# Reading a minibinder's interface with a single-stranded DNA-binding protein

The target is the single-stranded DNA-binding protein of Acidihalobacter ferrooxydans: MQIFMAMGHLGKDPEVKYLNSGSAVVNFSLATSKKWTDKNTGERMERTEWHRMVAFNKLAEVIGEYCHKGSKIFIRGELQTRKWTDKDGQDRYTTEIVVNEMEFAGGGSSGQSDPQQRPQRSSSRPQQSRPQQQPEPAGMPDFDDDVPF

The starting design is a 94-residue minibinder: GGFYKSPDQALGTFQAMLNQGNPEDGAEIMADYLVDEALERDPSLARRRRRMMEILIERFVQILERNPTAPPDELMRLFREQADRVIAQARAAQ

Structure prediction before any mutation:
């Protein structure tokens, strides 16, 4: 088990996409800052880290409706690291945060404890792909090339 | 111009959706990305978008079922190969 926590600001307005099933998706970046004083010079220092975030369903809808560029939020989530090969044949690793919980962390003008609940559209659409019996060798299935357009 | 700003973002969203047990949603994520990439290069295919999506979602689900342990970069290779074929067929039908 691993937990990632961060408090920071959105870099731009989030956009929500709905899938055929009714699932919602949002991708966004969260900027976190570390501030310190340089012990040699006494100068104030700041470093910003950008974190790639993905959220689904109710969380995605809340983020899309209530967050904007510059919104300050607290998130809790899980790291997801993926290996991929770039165009030059080099292995690359990308880490994203899959958001499990979010809270607004902005200043005192929230006023939102009263309003409402977000009406939540059902995210479920009955759809199932039929499982095939397995196992078969890995690779590309034999698809029909005569599909009409 | 699509929802996913890079192949890296699309793959990250795809992997997260698969890890939640939603292979059809995962297939749609990848089909969206690859079709929208093709539409940026050839906007005349816009009239075929819905049909390409229908075909690719179904085929990507089958690729996932055939390859339950494949790493994401191998899945991307298989998805892109199939998408290129379907897109070429859609272009030829115009």
């Amino acid at each position: 088990m691993q937990i990632f926590m961060a408090m920071g600001h959105l870099g731009k307005d989030p956009e929500v996409k709905y899938l055929n099933s009714g699932s919602a998706v949002v991708n966004f970046s969260l900027a976190t800052s570390k501030k310190w004083t340089d012990k040699n010079t006494g100068e104030r220092m700041e470093r910003t880290e950008w974190h790639r975030m993905v959220a689904f369903n109710k969380l995605a809808e809340v983020i899309g409706e209530y967050c904007h560029k510059g919104s300050k939020i607290f998130i809790r989530g899980e790291l997801q690291t993926r290996k991929w090969t770039d165009k030059d044949g080099q292995d690359r690793y990308t880490t994203e945060i899959v958001v499990n919980e979010m809270e607004f962390a902005g200043g005192g003008s929230s006023g939102q404890s009263d309003p409402q609940q977000r009406p939540q559209r059902s995210s479920s659409r009955p759809q199932q792909s039929r499982p095939q019996q397995q196992p078969e060798p890995a690779g590309m299935p034999d698809f029909d090339d005569d599909v009409p357009f | 111009g699509g929802f996913y700003k890079s192949p890296d973002q699309a793959l990250g969203t795809f992997q997260a959706m698969l890890n939640q047990g939603n292979p059809e949603d995962g297939a749609e994520i990848m089909a969206d990305y690859l079709v929208d990439e093709a539409l940026e290069r050839d906007p005349s295919l816009a009239r075929r978008r819905r049909r390409m999506m229908e075909i690719l979602i179904e085929r990507f689900v089958q690729i996932l079922e055939r390859n339950p342990t494949a790493p994401p970069d191998e899945l991307m290779r298989l998805f892109r190969e199939q998408a290129d074929r379907v897109i070429a067929q859609a272009r030829a039908a115009q």

Binder helices 1 and 2 lie against the target's strands, around L19, F56, Q80 and R82. Helices 3 and 4 hold the target's C-terminal tail, where M140, F143 and F149 sit among prolines and acidic residues. Every structure and outcome here is computed, and none is measured. Each mutant is made from the running best and compared with it.

## The strands and the tip of the tail

Binder M17 in helix 1 rests on target F56, while E28 in helix 2 touches target L19 and N20 and hydrogen-bonds to the N20 backbone. Does M17A+E28D reduce affinity?

Result: No, predicted affinity rises, and this becomes the running best. Both shorter side chains keep the same partners, so the contacts leave the gain unexplained.

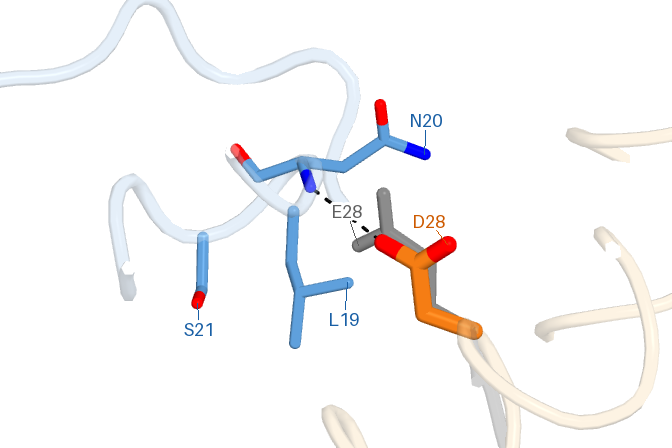
E28D beside target L19, N20 and S21, with the old side chain gray, the new one orange and target residues blue. Here and below, any dashes link polar atoms that lie close in one sampled model; the description keeps to bonds found in a majority of the models.

Binder N22, in a loop, has no lasting contact, and R48 in helix 3 lies against target F149. After N22M+R48Y, how well does the design bind?

Result: Better, the prediction says, and both substitutions carry forward. M22 reaches target F56 and Y48 stays on F149. Nonpolar surface plausibly suits both rings, though the credit cannot be divided.

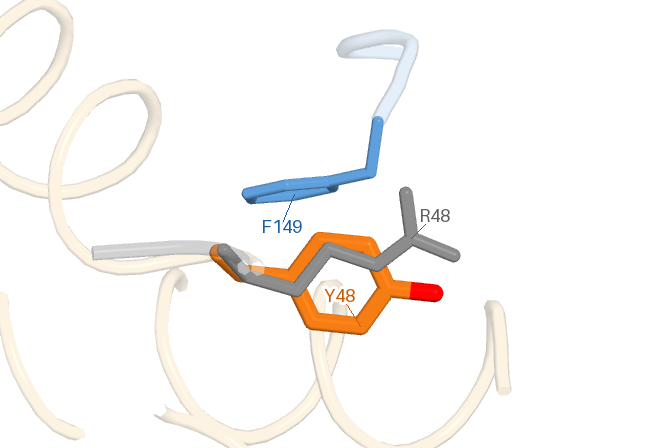
R48Y beside target F149.

In binder helix 4, F79 makes no regular target contact and E81 leans on target M140. Is F79Q+E81A bad news for binding?

Result: No, the predicted effect is neutral, so the running best stands. Q79 stays off the target and A81 only grazes M140, suggesting that the glutamate's contact is dispensable.

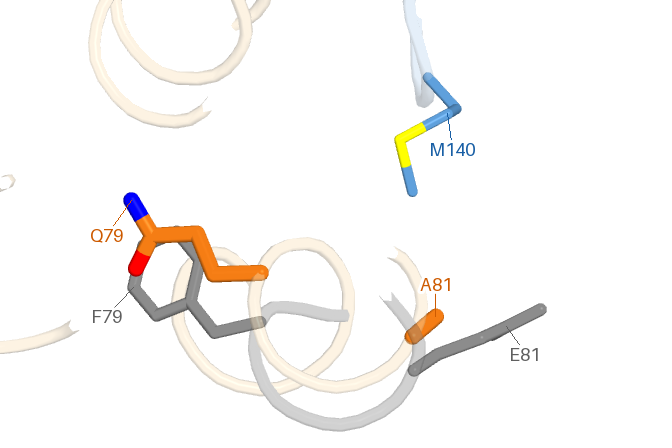
E81A and F79Q, with target M140.

Binder E24 in helix 2 forms a salt bridge with target R125. Q89 in helix 4 hydrogen-bonds to target D145 and touches F149. Would E24F+Q89Y hurt the grip?

Result: No, modelled binding holds steady, and neither is kept. The salt bridge goes, while Y89 preserves its contacts and adds target V147. These changes may cancel, or both may matter little.

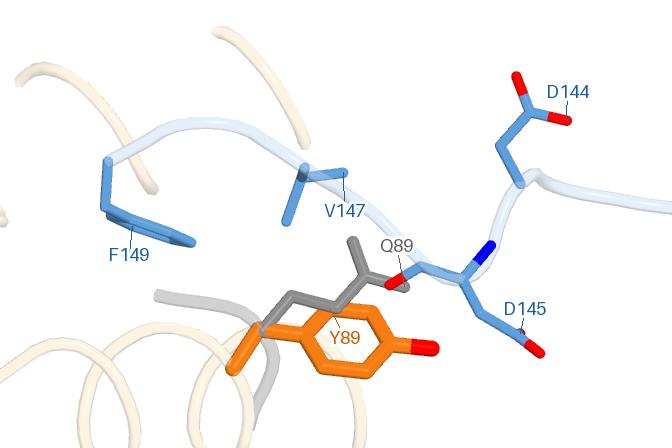
Q89Y among target D144, D145, V147 and F149.

## Helix 1 and its partners

Binder A16 in helix 1 sits against target V54 and F56, with a backbone hydrogen bond to Q80. I29 in helix 2 touches target L19. Does A16Y+I29V bind less well than the running best?

Result: Yes, far less well by prediction, and it is dropped. V29 still meets L19, but Y16 loses V54, and binder positions 12 and 16 both lose their backbone bonds to target Q80. The large ring probably pushes the helix out of place.

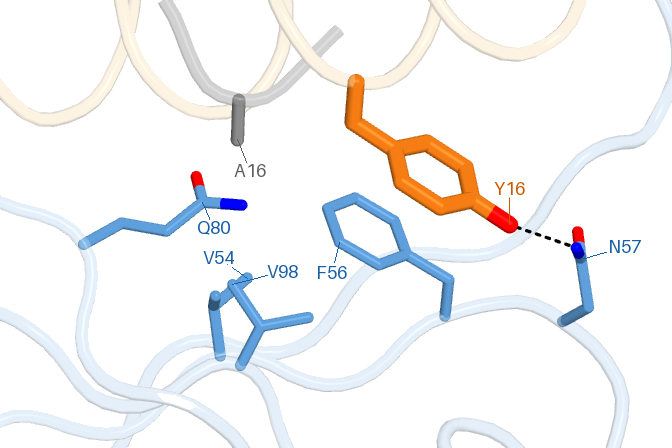
A16Y with target V54, F56, N57, Q80 and V98.

Binder L11 in helix 1 lies along target R82, and Q82 in helix 4 touches target M140 and F143. Suppose we swap in L11N+Q82R. Is that an upgrade?

Result: No, a predicted downgrade, so it is set aside. N11 hardly reaches the target arginine, binder R82 finds no stable partner, and binder R59 lets go of the tail. Either substitution could be responsible.

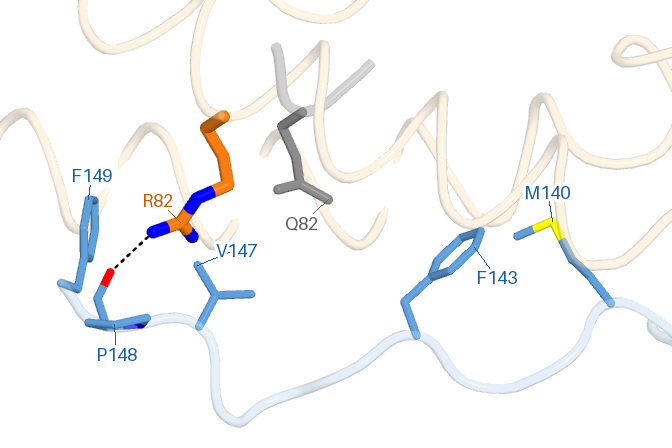
Q82R near target M140, F143, V147, P148 and F149.

Binder Q9 in helix 1 touches target N27, and I29 touches target L19. Does Q9D+I29V reduce affinity?

Result: Yes, computed affinity falls, and the running best stays. D9 trades N27 for a salt bridge with target R52, and V29 remains on L19. The new charge pair may not repay the cost of shedding water, or valine may cover the leucine less well.

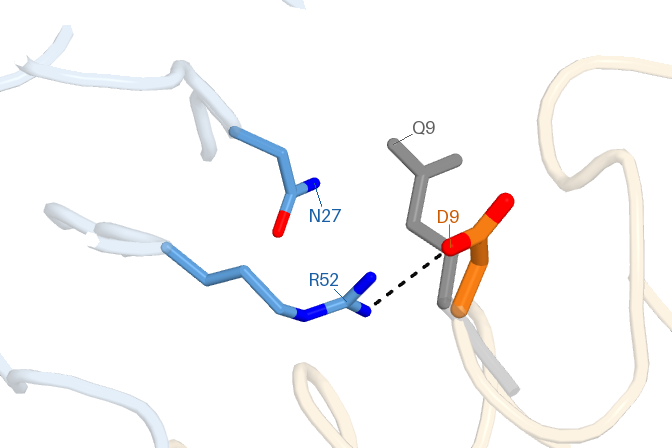
Q9D with target N27 and R52.

## Helices 3 and 4 and the binder's loops

Binder E65 in helix 3 has no settled partner, while Q82 touches target M140 and F143. After E65R+Q82R, how well does the design bind?

Result: About as well as before in the model, and neither is adopted. R65 stays free, and this time binder R82 keeps F143 and pairs with target D145. Arginine can therefore be accommodated here, which points tentatively to L11N in the earlier loss.

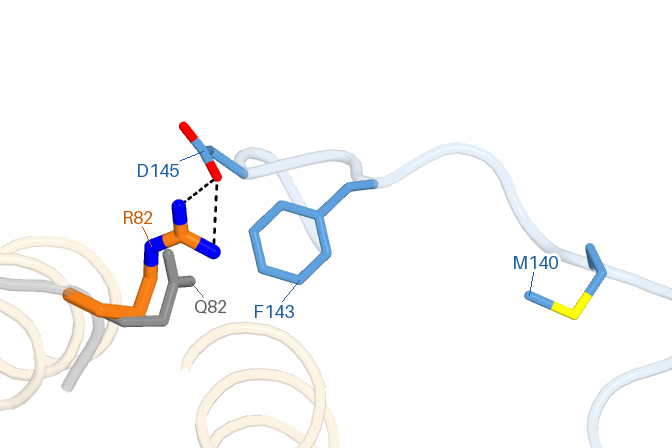
Q82R with target M140, F143 and D145.

Binder M22 covers target F56 from its loop, and D73 in helix 4 has no consistent contact. Is M22F+D73E bad news?

Result: Yes, predicted binding suffers badly, and the mutant is discarded. F22 leaves F56 for target R121, while E73 hydrogen-bonds to target T85. A rigid ring may be unable to settle where flexible methionine does, although D73E could contribute.

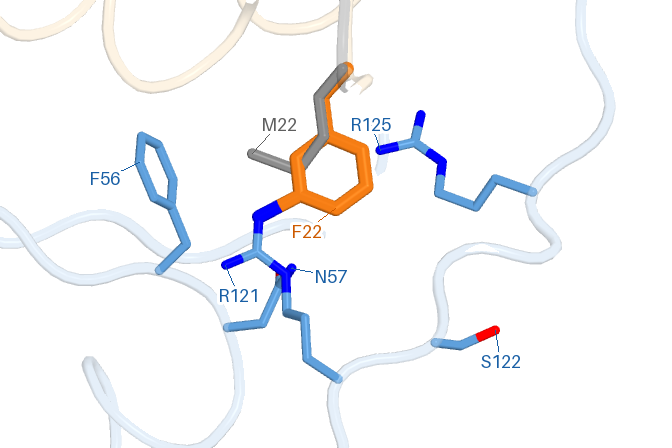
M22F with target F56, N57, R121, S122 and R125.

Binder R66 in helix 3 touches target P141 and forms a salt bridge with target E136, while D73 is unengaged. Would R66H+D73N hurt the grip?

Result: No, binding is expected to hold, and the running best is unchanged. H66 retains only P141, and N73 just brushes target K83. The salt bridge seems worth little, as is common for exposed charge pairs.

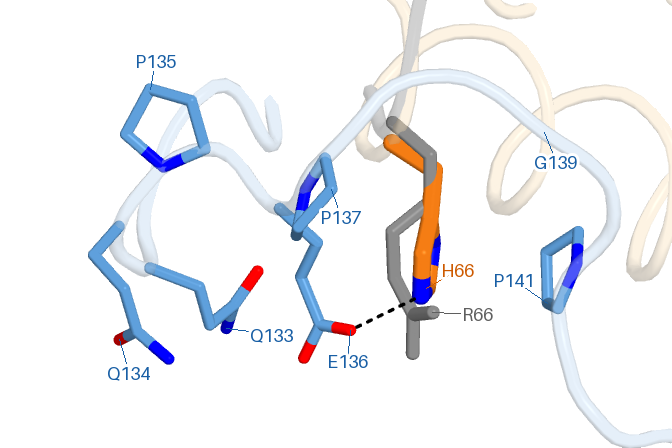
R66H along the target tail, near E136, P137, G139 and P141.

Binder Y4, in the N-terminal loop, lies on target K17, and E65 has no partner. Does Y4Q+E65H bind less well than the running best?

Result: No, just as well by prediction, and it is not kept. Q4 hydrogen-bonds to target N27, perhaps offsetting the lost packing, and H65 remains free. Binder L11 also slips off target R82, so losing that contact need not be costly.

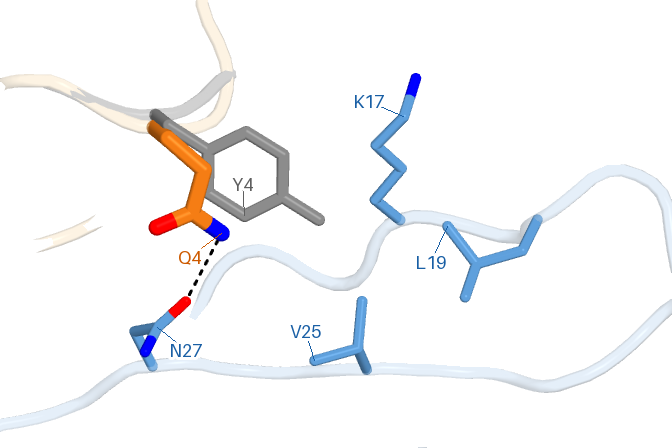
Y4Q with target K17, L19, V25 and N27.

Binder N19 in helix 1 hydrogen-bonds to target Q80, and R66 meets target E136 and P141. Suppose we try N19M+R66M. Is that an upgrade?

Result: No, more of a wash in the computation, so neither carries forward. M19 rests on target Q80 and V98, and M66 on E136, M140 and P141. Nonpolar packing may make up for the lost polar bonds.

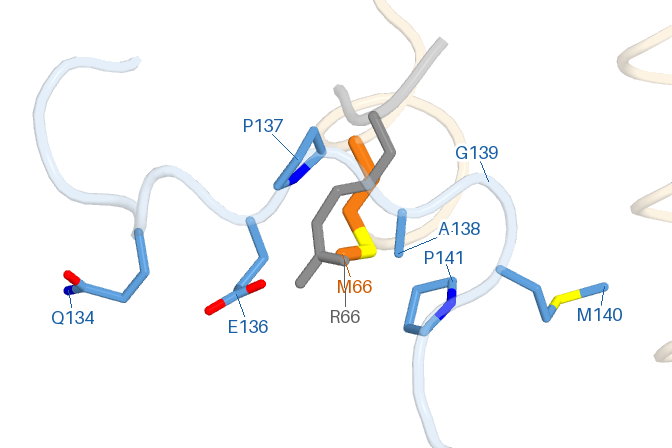
R66M along the target tail, near E136, M140 and P141.

## Around target Q80 and along the tail

Binder Q9 touches target N27, and A16 sits close against target V54, F56 and Q80. Does Q9K+A16F reduce affinity?

Result: Yes, predicted affinity drops sharply, and the pair is rejected. K9 keeps N27 but approaches the like-charged target K12. F16 spreads onto target E96, I97 and V98, yet the backbone bonds from binder positions 12 and 16 to Q80 vanish. Crowding is again the likely cause, possibly with some repulsion.

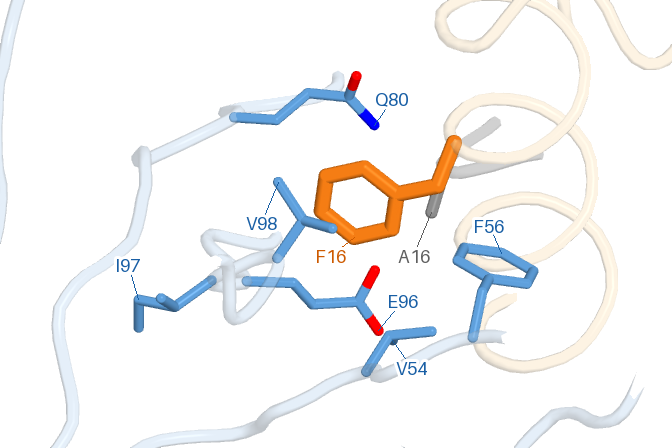
A16F among target V54, F56, Q80, E96, I97 and V98.

Binder D28 meets target L19 and N20, and Q82 meets target M140 and F143. After D28E+Q82A, how well does the design bind?

Result: Much the same, as modelled, and the running best stands. E28 makes the same contacts, and A82 keeps only M140. Either acid seems to serve at 28, hinting that M17A drove the first gain.

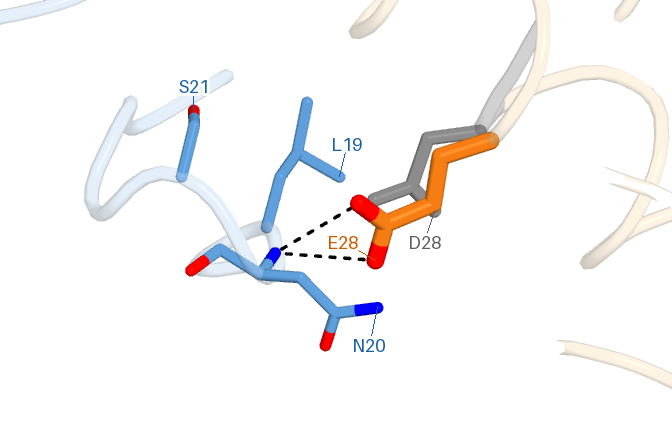
D28E beside target L19, N20 and S21.

Binder R66 engages target E136 and P141, and L78 in helix 4 lies on target G139 and M140. Is R66S+L78H bad news?

Result: No, the forecast is neutral, and neither is retained. S66 keeps P141 and H78 keeps M140. This stretch of tail is probably flexible enough to accept varied neighbours.

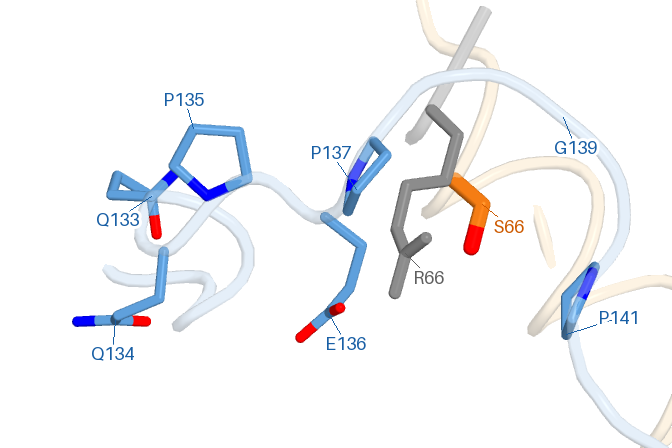
R66S along the target tail, near E136, P137, G139 and P141.

Binder Q15 in helix 1 touches target Q80. R51 in helix 3 touches target F149 and hydrogen-bonds to the P148 backbone. Would Q15Y+R51Q hurt the grip?

Result: No, predicted binding is level, and the running best remains. The pose shifts, Y15 only skims target Q80 and R82, and binder positions 48, 51 and 52 all release F149. The contacts do not explain why this costs so little.

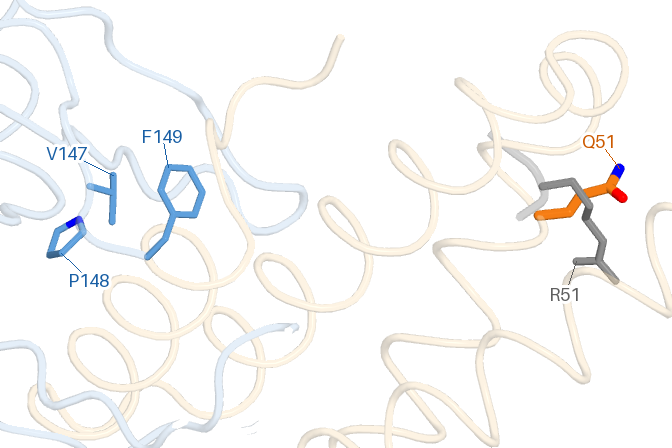
R51Q near target V147, P148 and F149.

Binder A16 nestles against target V54, F56 and Q80, and D32 in helix 2 forms a salt bridge with target K17. Does A16K+D32E bind less well than the running best?

Result: Yes, it is predicted to be far weaker and is dropped. E32 keeps its salt bridge. K16 gains one with target E96 and hydrogen-bonds to Q80, but binder G12 again loses its backbone bond to Q80. Side-chain size likely outweighs the attractive chemistry.

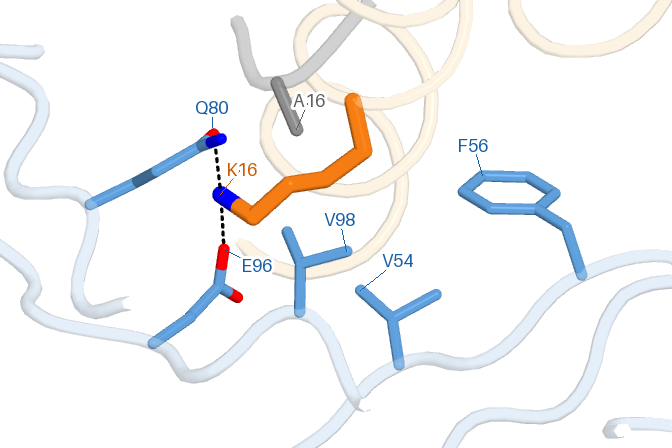
A16K among target V54, F56, Q80, E96 and V98.

## What the target wants

The best design overall is M17A+N22M+E28D+R48Y, with a confidently predicted interface: GGFYKSPDQALGTFQAALNQGMPEDGADIMADYLVDEALERDPSLARYRRRMMEILIERFVQILERNPTAPPDELMRLFREQADRVIAQARAAQ

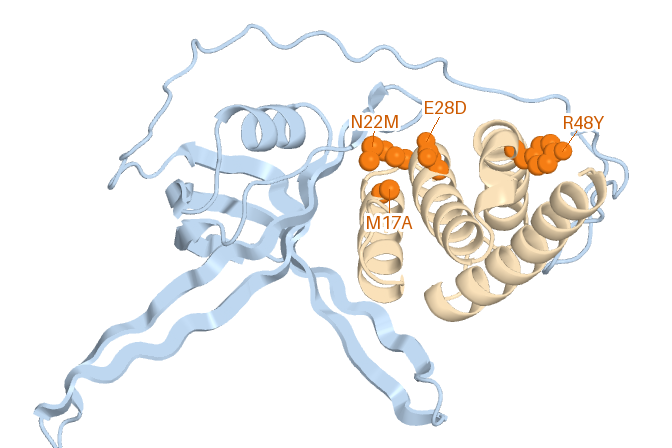
The final complex, with the target pale blue, the binder pale orange and side chains that differ from the start as orange spheres.

The predictions favor a close fit of helix 1 against the target's strands, with small binder residues G12 and A16 making backbone hydrogen bonds to target Q80. Avoid bulk at 16: tyrosine, phenylalanine and lysine all accompany large predicted losses, though each comes with a second substitution. Around target F56, the favored binder residues are a small A17 and a flexible, nonpolar M22 rather than phenylalanine.

Binder Q9, L11 and I29 are best left alone, since every mutant changing them is predicted to be weaker, even if the blame is shared. Acidic residues at binder 28 and 32 suit target N20 and K17. Binder D8, paired with target R52 and R82, and D25, bonded to target S21 and S23, also hold this face but are untested.

Along the tail, the favored design places binder Y48, M52, I55 and I63 against the target's nonpolar side chains, while positions 66, 78, 81, 82 and 89 tolerate change. A new salt bridge or extra contact is no guarantee of better predicted binding, least of all when it disturbs the seating of helix 1.